# Mutating a nanobody against a DPANN-group glyoxalase

Target, a glyoxalase from the DPANN group (possibly one domain of it): MEKEMNSVVHFEIPFDDKKRASAFYEKVFGWQLQDIEEMDYVIARTGETDPKTFMLKKIGIINGGMYKRDEKSSPTPVLVIDVPDINSKLKEIQENGGEITKEKSTIGDMGYYAQAKDTEGNIIGIWETIKK

Starting nanobody, numbered sequentially along the chain: EVQLVESGGGLVQAGGSLGLSCSASGLPVKYADMGWYRQAPGKQREFVARIDWKDDILYADTVKGRFTISRDNAKNTVYLQMNSLKPEDTAVYYCSSVFLLNILYWGQGTLVTVSS

Structure prediction before any mutation:
Amino acid sequence: MEKEMNSVVHFEIPFDDKKRASAFYEKVFGWQLQDIEEMDYVIARTGETDPKTFMLKKIGIINGGMYKRDEKSSPTPVLVIDVPDINSKLKEIQENGGEITKEKSTIGDMGYYAQAKDTEGNIIGIWETIKK
Amino acid sequence: EVQLVESGGGLVQAGGSLGLSCSASGLPVKYADMGWYRQAPGKQREFVARIDWKDDILYADTVKGRFTISRDNAKNTVYLQMNSLKPEDTAVYYCSSVFLLNILYWGQGTLVTVSS
Repeated sequence: MEKEMNSVVHFEIPFDDKKRASAFYEKVFGWQLQDIEEMDYVIARTGETDPKTFMLKKIGIINGGMYKRDEKSSPTPVLVIDVPDINSKLKEIQENGGEITKEKSTIGDMGYYAQAKDTEGNIIGIWETIKK
Repeated sequence: EVQLVESGGGLVQAGGSLGLSCSASGLPVKYADMGWYRQAPGKQREFVARIDWKDDILYADTVKGRFTISRDNAKNTVYLQMNSLKPEDTAVYYCSSVFLLNILYWGQGTLVTVSS
């Protein structure tokens, strides 16, 4: 059985000042920033979507998020990798030299999220979509 | 789990009106792109209307001027008001949503039948 490739589907960028960071990405790169005030989180839209399908118009474009920096979160941007089973993947990460740095948590009813260090010390994000 | 539940379908005479509702749970309608689609028997599902996260609204040409999409964020609900209904509007109407990670959610649909 061929092992499934786990794709990068999202990114996370830490900020210290939400308005300053949002203004930077909007002015320099034309991103559309959507502030989710209740969560202190910003959705970063990096490409055009088809208004009839809600899907990104071009292959290879991903959207991301921006979150408030704290001592426990990554100090640098984080790639987020989509996996079919986050518990199994976190175990596999630990067995292959990685270290869990942010325990699995549930994000609304949409999915599970965790962070880990790879063998090089980089923080990566791990996402599992809750399916019906 | 994310669920979208449509209601308000039924039988109506041509020229009449119906209001559809889509109750969302597990995602915030306020921040999501929300849309209505429909599928008539033997046809592909087609776009009807959407309201995006910036409250920008788009309608299919075939329903423009007759249908109105709106949302009530406090109730986490999206509406489709359908006026001046025609037999050609007969279809199962589906609510859809995208919020994070380009995950597309669909409701189970509600049947609208417009008699001549």

All structures, and all verdicts on binding, are computed rather than measured.

## Y31H+L101M+N102E

Per the prediction, Y31H+L101M+N102E boosts binding. In CDR1, His31 keeps tyrosine's hydrogen bonds to target Gln34 and Glu38. In CDR3, Met101 lies against target His10 and Trp127, as leucine did. Glu102 gains a hydrogen bond to target Asn63, which the shorter asparagine only grazed. That bond may help, though no mutation is tested alone. This becomes the working design.

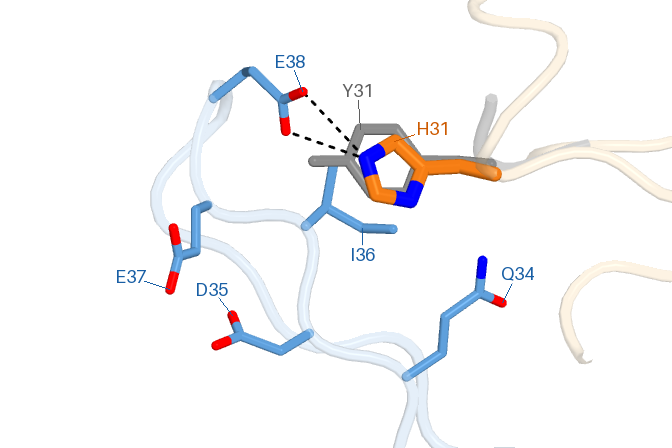
Y31H near target Gln34, Ile36 and Glu38, with the old side chain gray, the new one orange and target residues blue. Only one of the repeated predictions is pictured each time, with dashes for its possible hydrogen bonds; a bond that most other predictions lack is treated as absent in the text.

## H31Y+M101F

The predicted consequence of H31Y+M101F is weakened binding. Tyr31 makes the same hydrogen bonds as histidine, and Phe101 meets the same target residues as methionine. Flexible methionine may fit that site better than a rigid ring, but the contacts offer little explanation. We keep His31 and Met101.

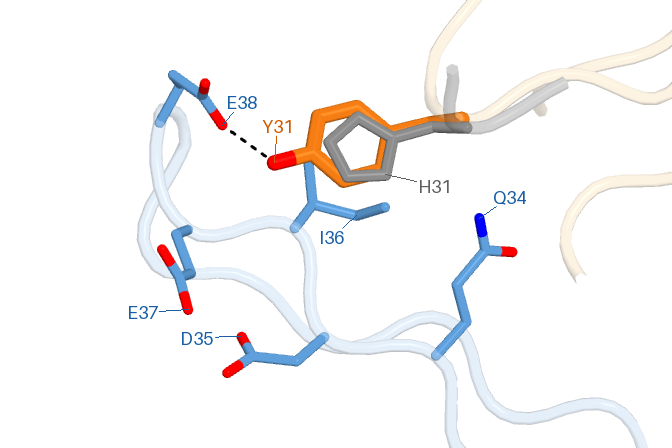
H31Y beside target Gln34, Ile36 and Glu38.

## R50Y+W53T

If we introduce R50Y+W53T in CDR2, we can expect much looser binding. Tyr50 retains arginine's contacts with target Pro51 and Phe54. Trp53, however, spanned target Gln32, Gln34 and Arg45, while threonine reaches only Gln34. Losing that broad ring is a plausible cost, as is losing the hydrogen bond from framework Tyr37 to the backbone of target Lys52. Both mutations are dropped.

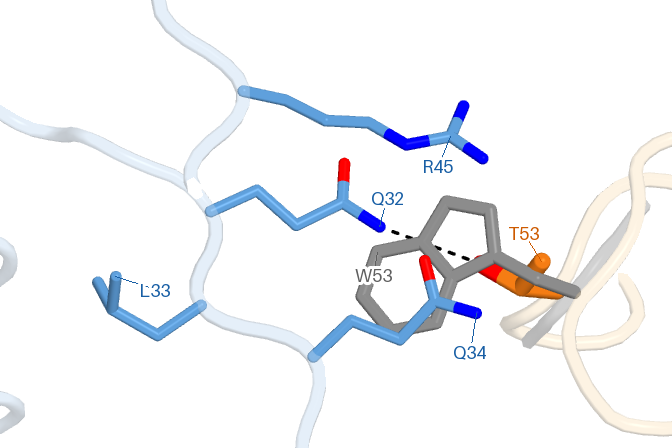
W53T with target Gln32, Gln34 and Arg45.

## D33I+S97I+E102H

In the model, D33I+S97I+E102H severely compromises binding. No reliable bound structure emerges, so we can reason only from the old contacts. Isoleucine cannot replace the salt bridge from CDR1's Asp33 to target Arg45. In CDR3, Ser97 merely brushed target Phe54, while Glu102 bonded to target Asn63. The lost charge pair is one suspect, and the working design stands.

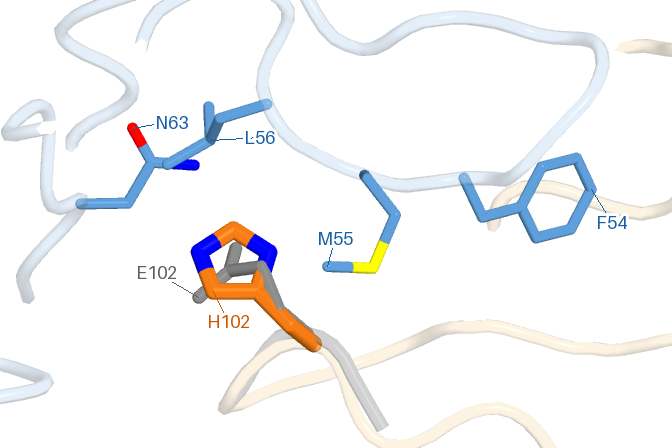
E102H with target Phe54, Met55, Leu56 and Asn63.

## R50T

The computed consequence of R50T is strengthened binding. In the working design, Arg50 rests on target Pro51 and Phe54. Threonine keeps the Phe54 contact, adds one with target Lys52 and hydrogen-bonds to the Pro51 backbone. Arginine forms that bond in some models too, so the advantage may lie in a compact side chain fitting close to this loop. Thr50 is carried forward.

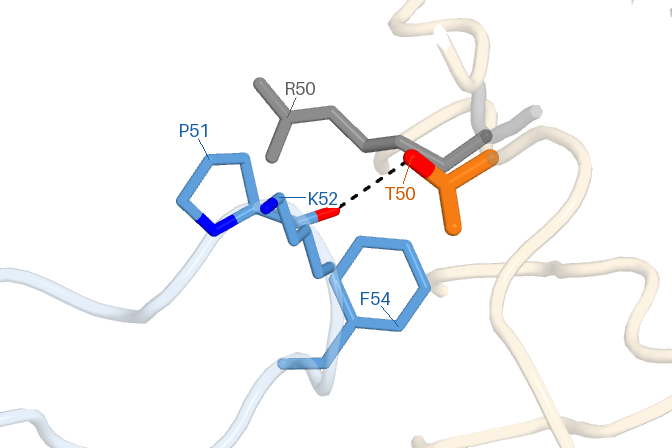
R50T next to target Pro51, Lys52 and Phe54.

## I103L+L104F

With I103L+L104F in CDR3, the prediction is tighter binding. Leu103 sits on target Thr129, just as isoleucine did. Leu104 had no consistent partner, whereas Phe104 reaches target Phe54 and Met55, nonpolar side chains well suited to an aromatic ring. The binder's Asp52 also comes against Phe54. The new ring is the likelier contributor, though the pair is only tested together. Both join the working design.

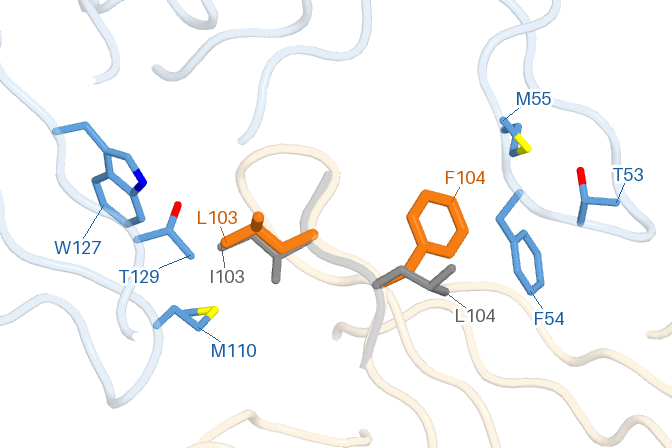
I103L+L104F near target Phe54, Met55 and Thr129.

## G26N+M34W+F99V

By the calculation, G26N+M34W+F99V sharply reduces binding. In CDR1, Asn26 gains a hydrogen bond to target Asp109, and Trp34, like methionine, hardly meets the target. In CDR3, Phe99 covered a hydrophobic patch of target Ile36, Met39, Ile43 and Met110, of which valine reaches only Met110. Uncovering the patch probably outweighs the new bond, although tryptophan could also strain the nanobody's core. None is kept.

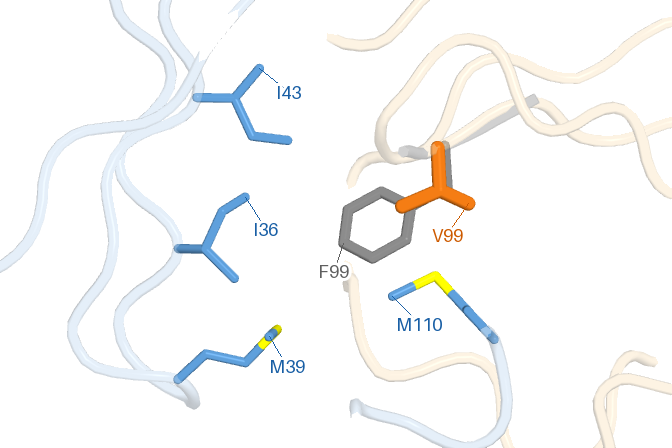
F99V with target Ile36, Met39, Ile43 and Met110.

## T50R+L58A+E102Y

The expected consequence of T50R+L58A+E102Y is greatly weakened binding. Arg50 gives up threonine's bond to the target Pro51 backbone and its contact with Lys52. Ala58, in CDR2, is too short to cover Pro51 as leucine did. Tyr102 leaves target Leu56 and Asn63 for His10 and Trp127, while the binder's Met101 loses His10, suggesting competition for that surface. Only position 50 has separate evidence, which favors threonine. The working design is unchanged.

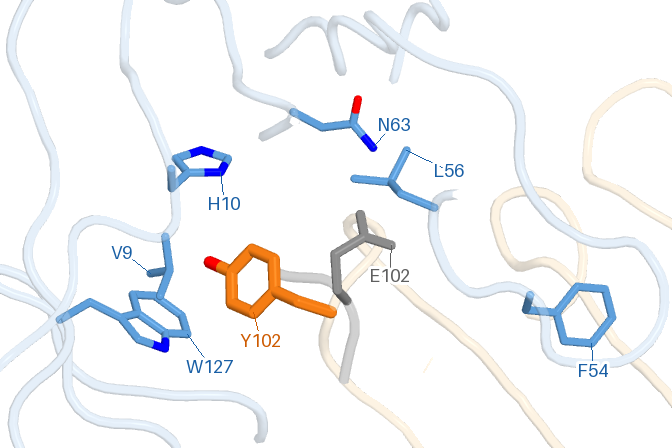
E102Y among target His10, Leu56, Asn63 and Trp127.

## T50R+L100F+M101F

If we introduce T50R+L100F+M101F, the model gives far looser binding. Arg50 bonds to the target Pro51 backbone this time, but loses Lys52. In CDR3, Phe100 extends leucine's reach to target Tyr41, Ile107 and Trp127, and Phe101 adds target Val9 and Val80. Meanwhile, the binder's Phe104 comes away from target Phe54 and Met55. The larger rings may displace the rest of the loop, and arginine probably adds its own cost. More contact need not mean a better fit, and we discard all three.

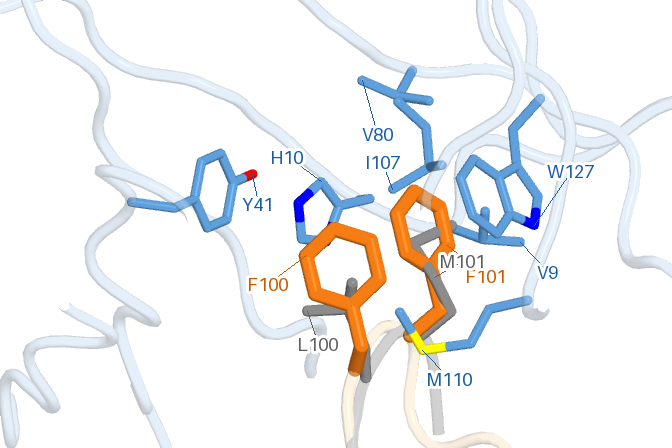
L100F+M101F with target Val9, His10, Tyr41, Val80, Ile107 and Trp127.

## D33W+V98F

Per the prediction, D33W+V98F badly compromises binding. Asp33 and CDR3's Val98 both touched target Phe54. Trp33 forfeits that contact and the Arg45 salt bridge, settling on target Thr49 and Pro51, while Phe98 only skims the target. The binder's Tyr37 and Thr50 lose their original hydrogen bonds, though Tyr37 and Phe99 find new ones. Added bulk seems to force a poorer arrangement, so Asp33 and Val98 stay.

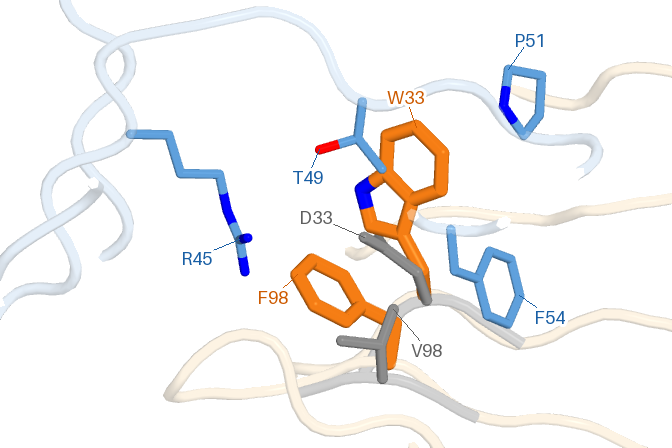
D33W+V98F near target Arg45, Thr49, Pro51 and Phe54.

## F99Y

The modelled consequence of F99Y is roughly preserved binding. Tyrosine holds on to target Ile43 and Met110 but loses Ile36 and Met39, while the binder's Leu103 picks up Met110. An aromatic ring appears sufficient here, with no evident benefit from the hydroxyl. The working design retains Phe99.

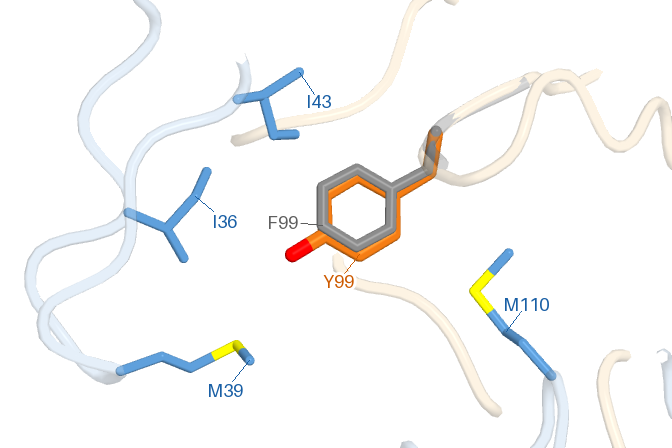
F99Y with target Ile36, Met39, Ile43 and Met110.

## T50W

With T50W, we can expect much looser binding. Tryptophan touches only target Pro51, giving up threonine's hydrogen bond and its contacts with Lys52 and Phe54. The binder's Asp33 and Asp52 also lose Phe54, and Tyr37 shifts its hydrogen bond from target Lys52 to Pro51. The ring probably pushes this target loop out of position, consistent with limited room here. Thr50 stays.

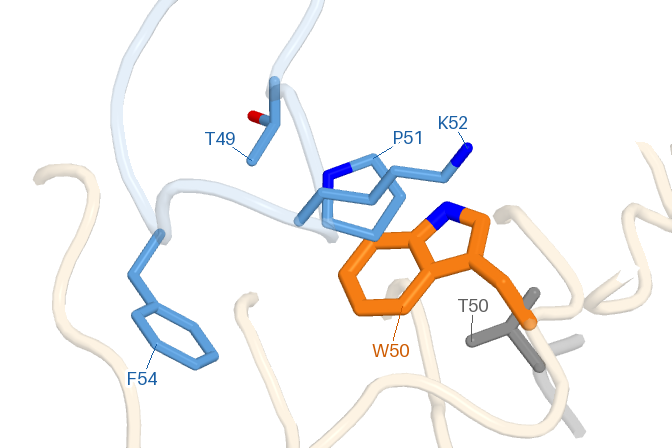
T50W beside target Pro51, Lys52 and Phe54.

## L58A+L103E

In the calculation, L58A+L103E lowers binding. Ala58 again falls short of target Pro51. Glu103 keeps leucine's contact with target Thr129 and adds a hydrogen bond to it, which may not repay the cost of partly burying a charge. Either mutation could be responsible, and we retain both leucines.

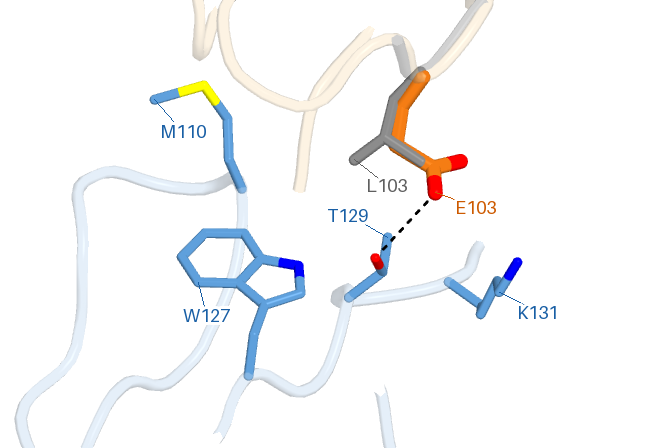
L103E with target Met110, Trp127, Thr129 and Lys131.

## D52W

The predicted consequence of D52W is greatly weakened binding. Asp52 in CDR2 lay against target Phe54. Tryptophan instead meets target Thr49 and Pro51, and the binder's Thr50 loses target Lys52. This single mutation suggests again that bulk disturbs the fit around this target loop. Asp52 is retained.

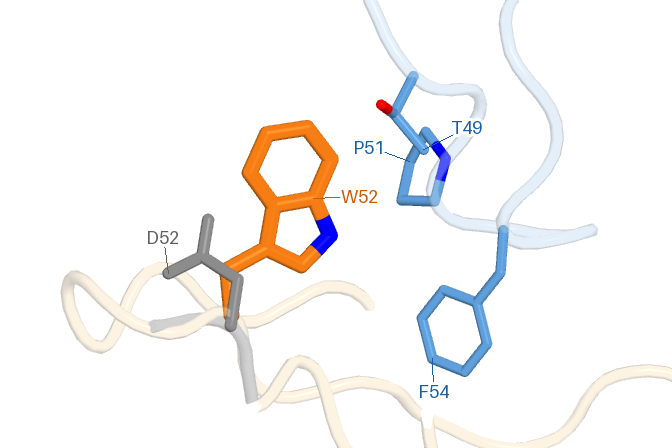
D52W near target Thr49, Pro51 and Phe54.

## L100P+E102Y+F104L

If we introduce L100P+E102Y+F104L, the model indicates looser binding. Pro100 keeps target Ile43 but loses Met110, and it constrains the CDR3 backbone. Tyr102 gives up target Leu56 and the bond to Asn63, with only glancing contacts in return. Leu104 cannot hold target Phe54 and Met55 as phenylalanine did. Each loss could contribute, and none of these mutations is adopted.

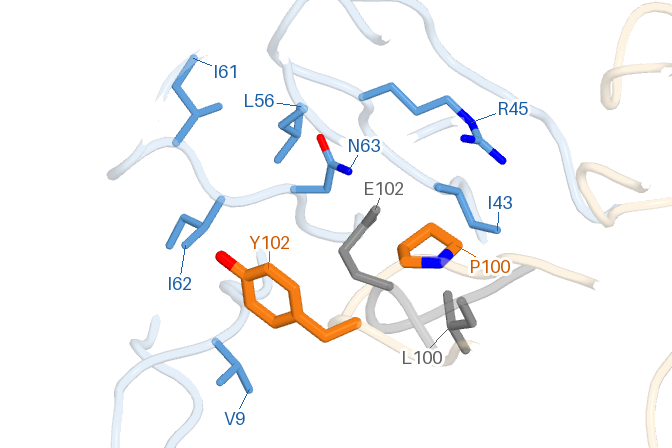
L100P+E102Y with target Ile43, Leu56 and Asn63.

## The resulting design

The best design carries Y31H+R50T+L101M+N102E+I103L+L104F. It is predicted to bind far better than the starting nanobody, with a confidently modelled interface.

Its sequence: EVQLVESGGGLVQAGGSLGLSCSASGLPVKHADMGWYRQAPGKQREFVATIDWKDDILYADTVKGRFTISRDNAKNTVYLQMNSLKPEDTAVYYCSSVFLMELFYWGQGTLVTVSS

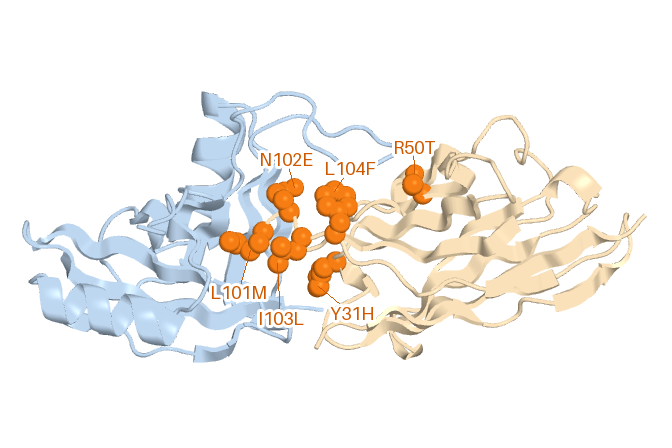
The final complex, with the target pale blue, the binder pale orange and side chains that differ from the start as orange spheres.

## What the predictions favor

Around the target loop from Pro51 to Met55, the predictions favor a close fit. Binder position 50 suits a compact, hydrogen-bonding threonine, accompanied by Asp52, Val98, Leu58 over Pro51, and Tyr37 bonding to the Lys52 backbone. An aromatic Phe104 extends coverage to target Phe54 and Met55.

On the target's hydrophobic surface, they favor phenylalanine or tyrosine at binder position 99 and leucine at 100, both against Ile43 and Met110. Flexible Met101 suits target His10 and Trp127, and Leu103 suits Thr129.

The favored design also pairs binder Asp33 with target Arg45, Lys30 and His31 with target Glu38, and Glu102 with target Asn63, while Trp53 spans target Gln32, Gln34 and Arg45.

The clearest things to avoid are arginine or tryptophan at binder position 50 and tryptophan at 52. Evidence from combined mutations also argues against replacing Asp33 or Glu102, shrinking Trp53, Leu58 or Phe99, and placing large rings at 98, 100 or 101.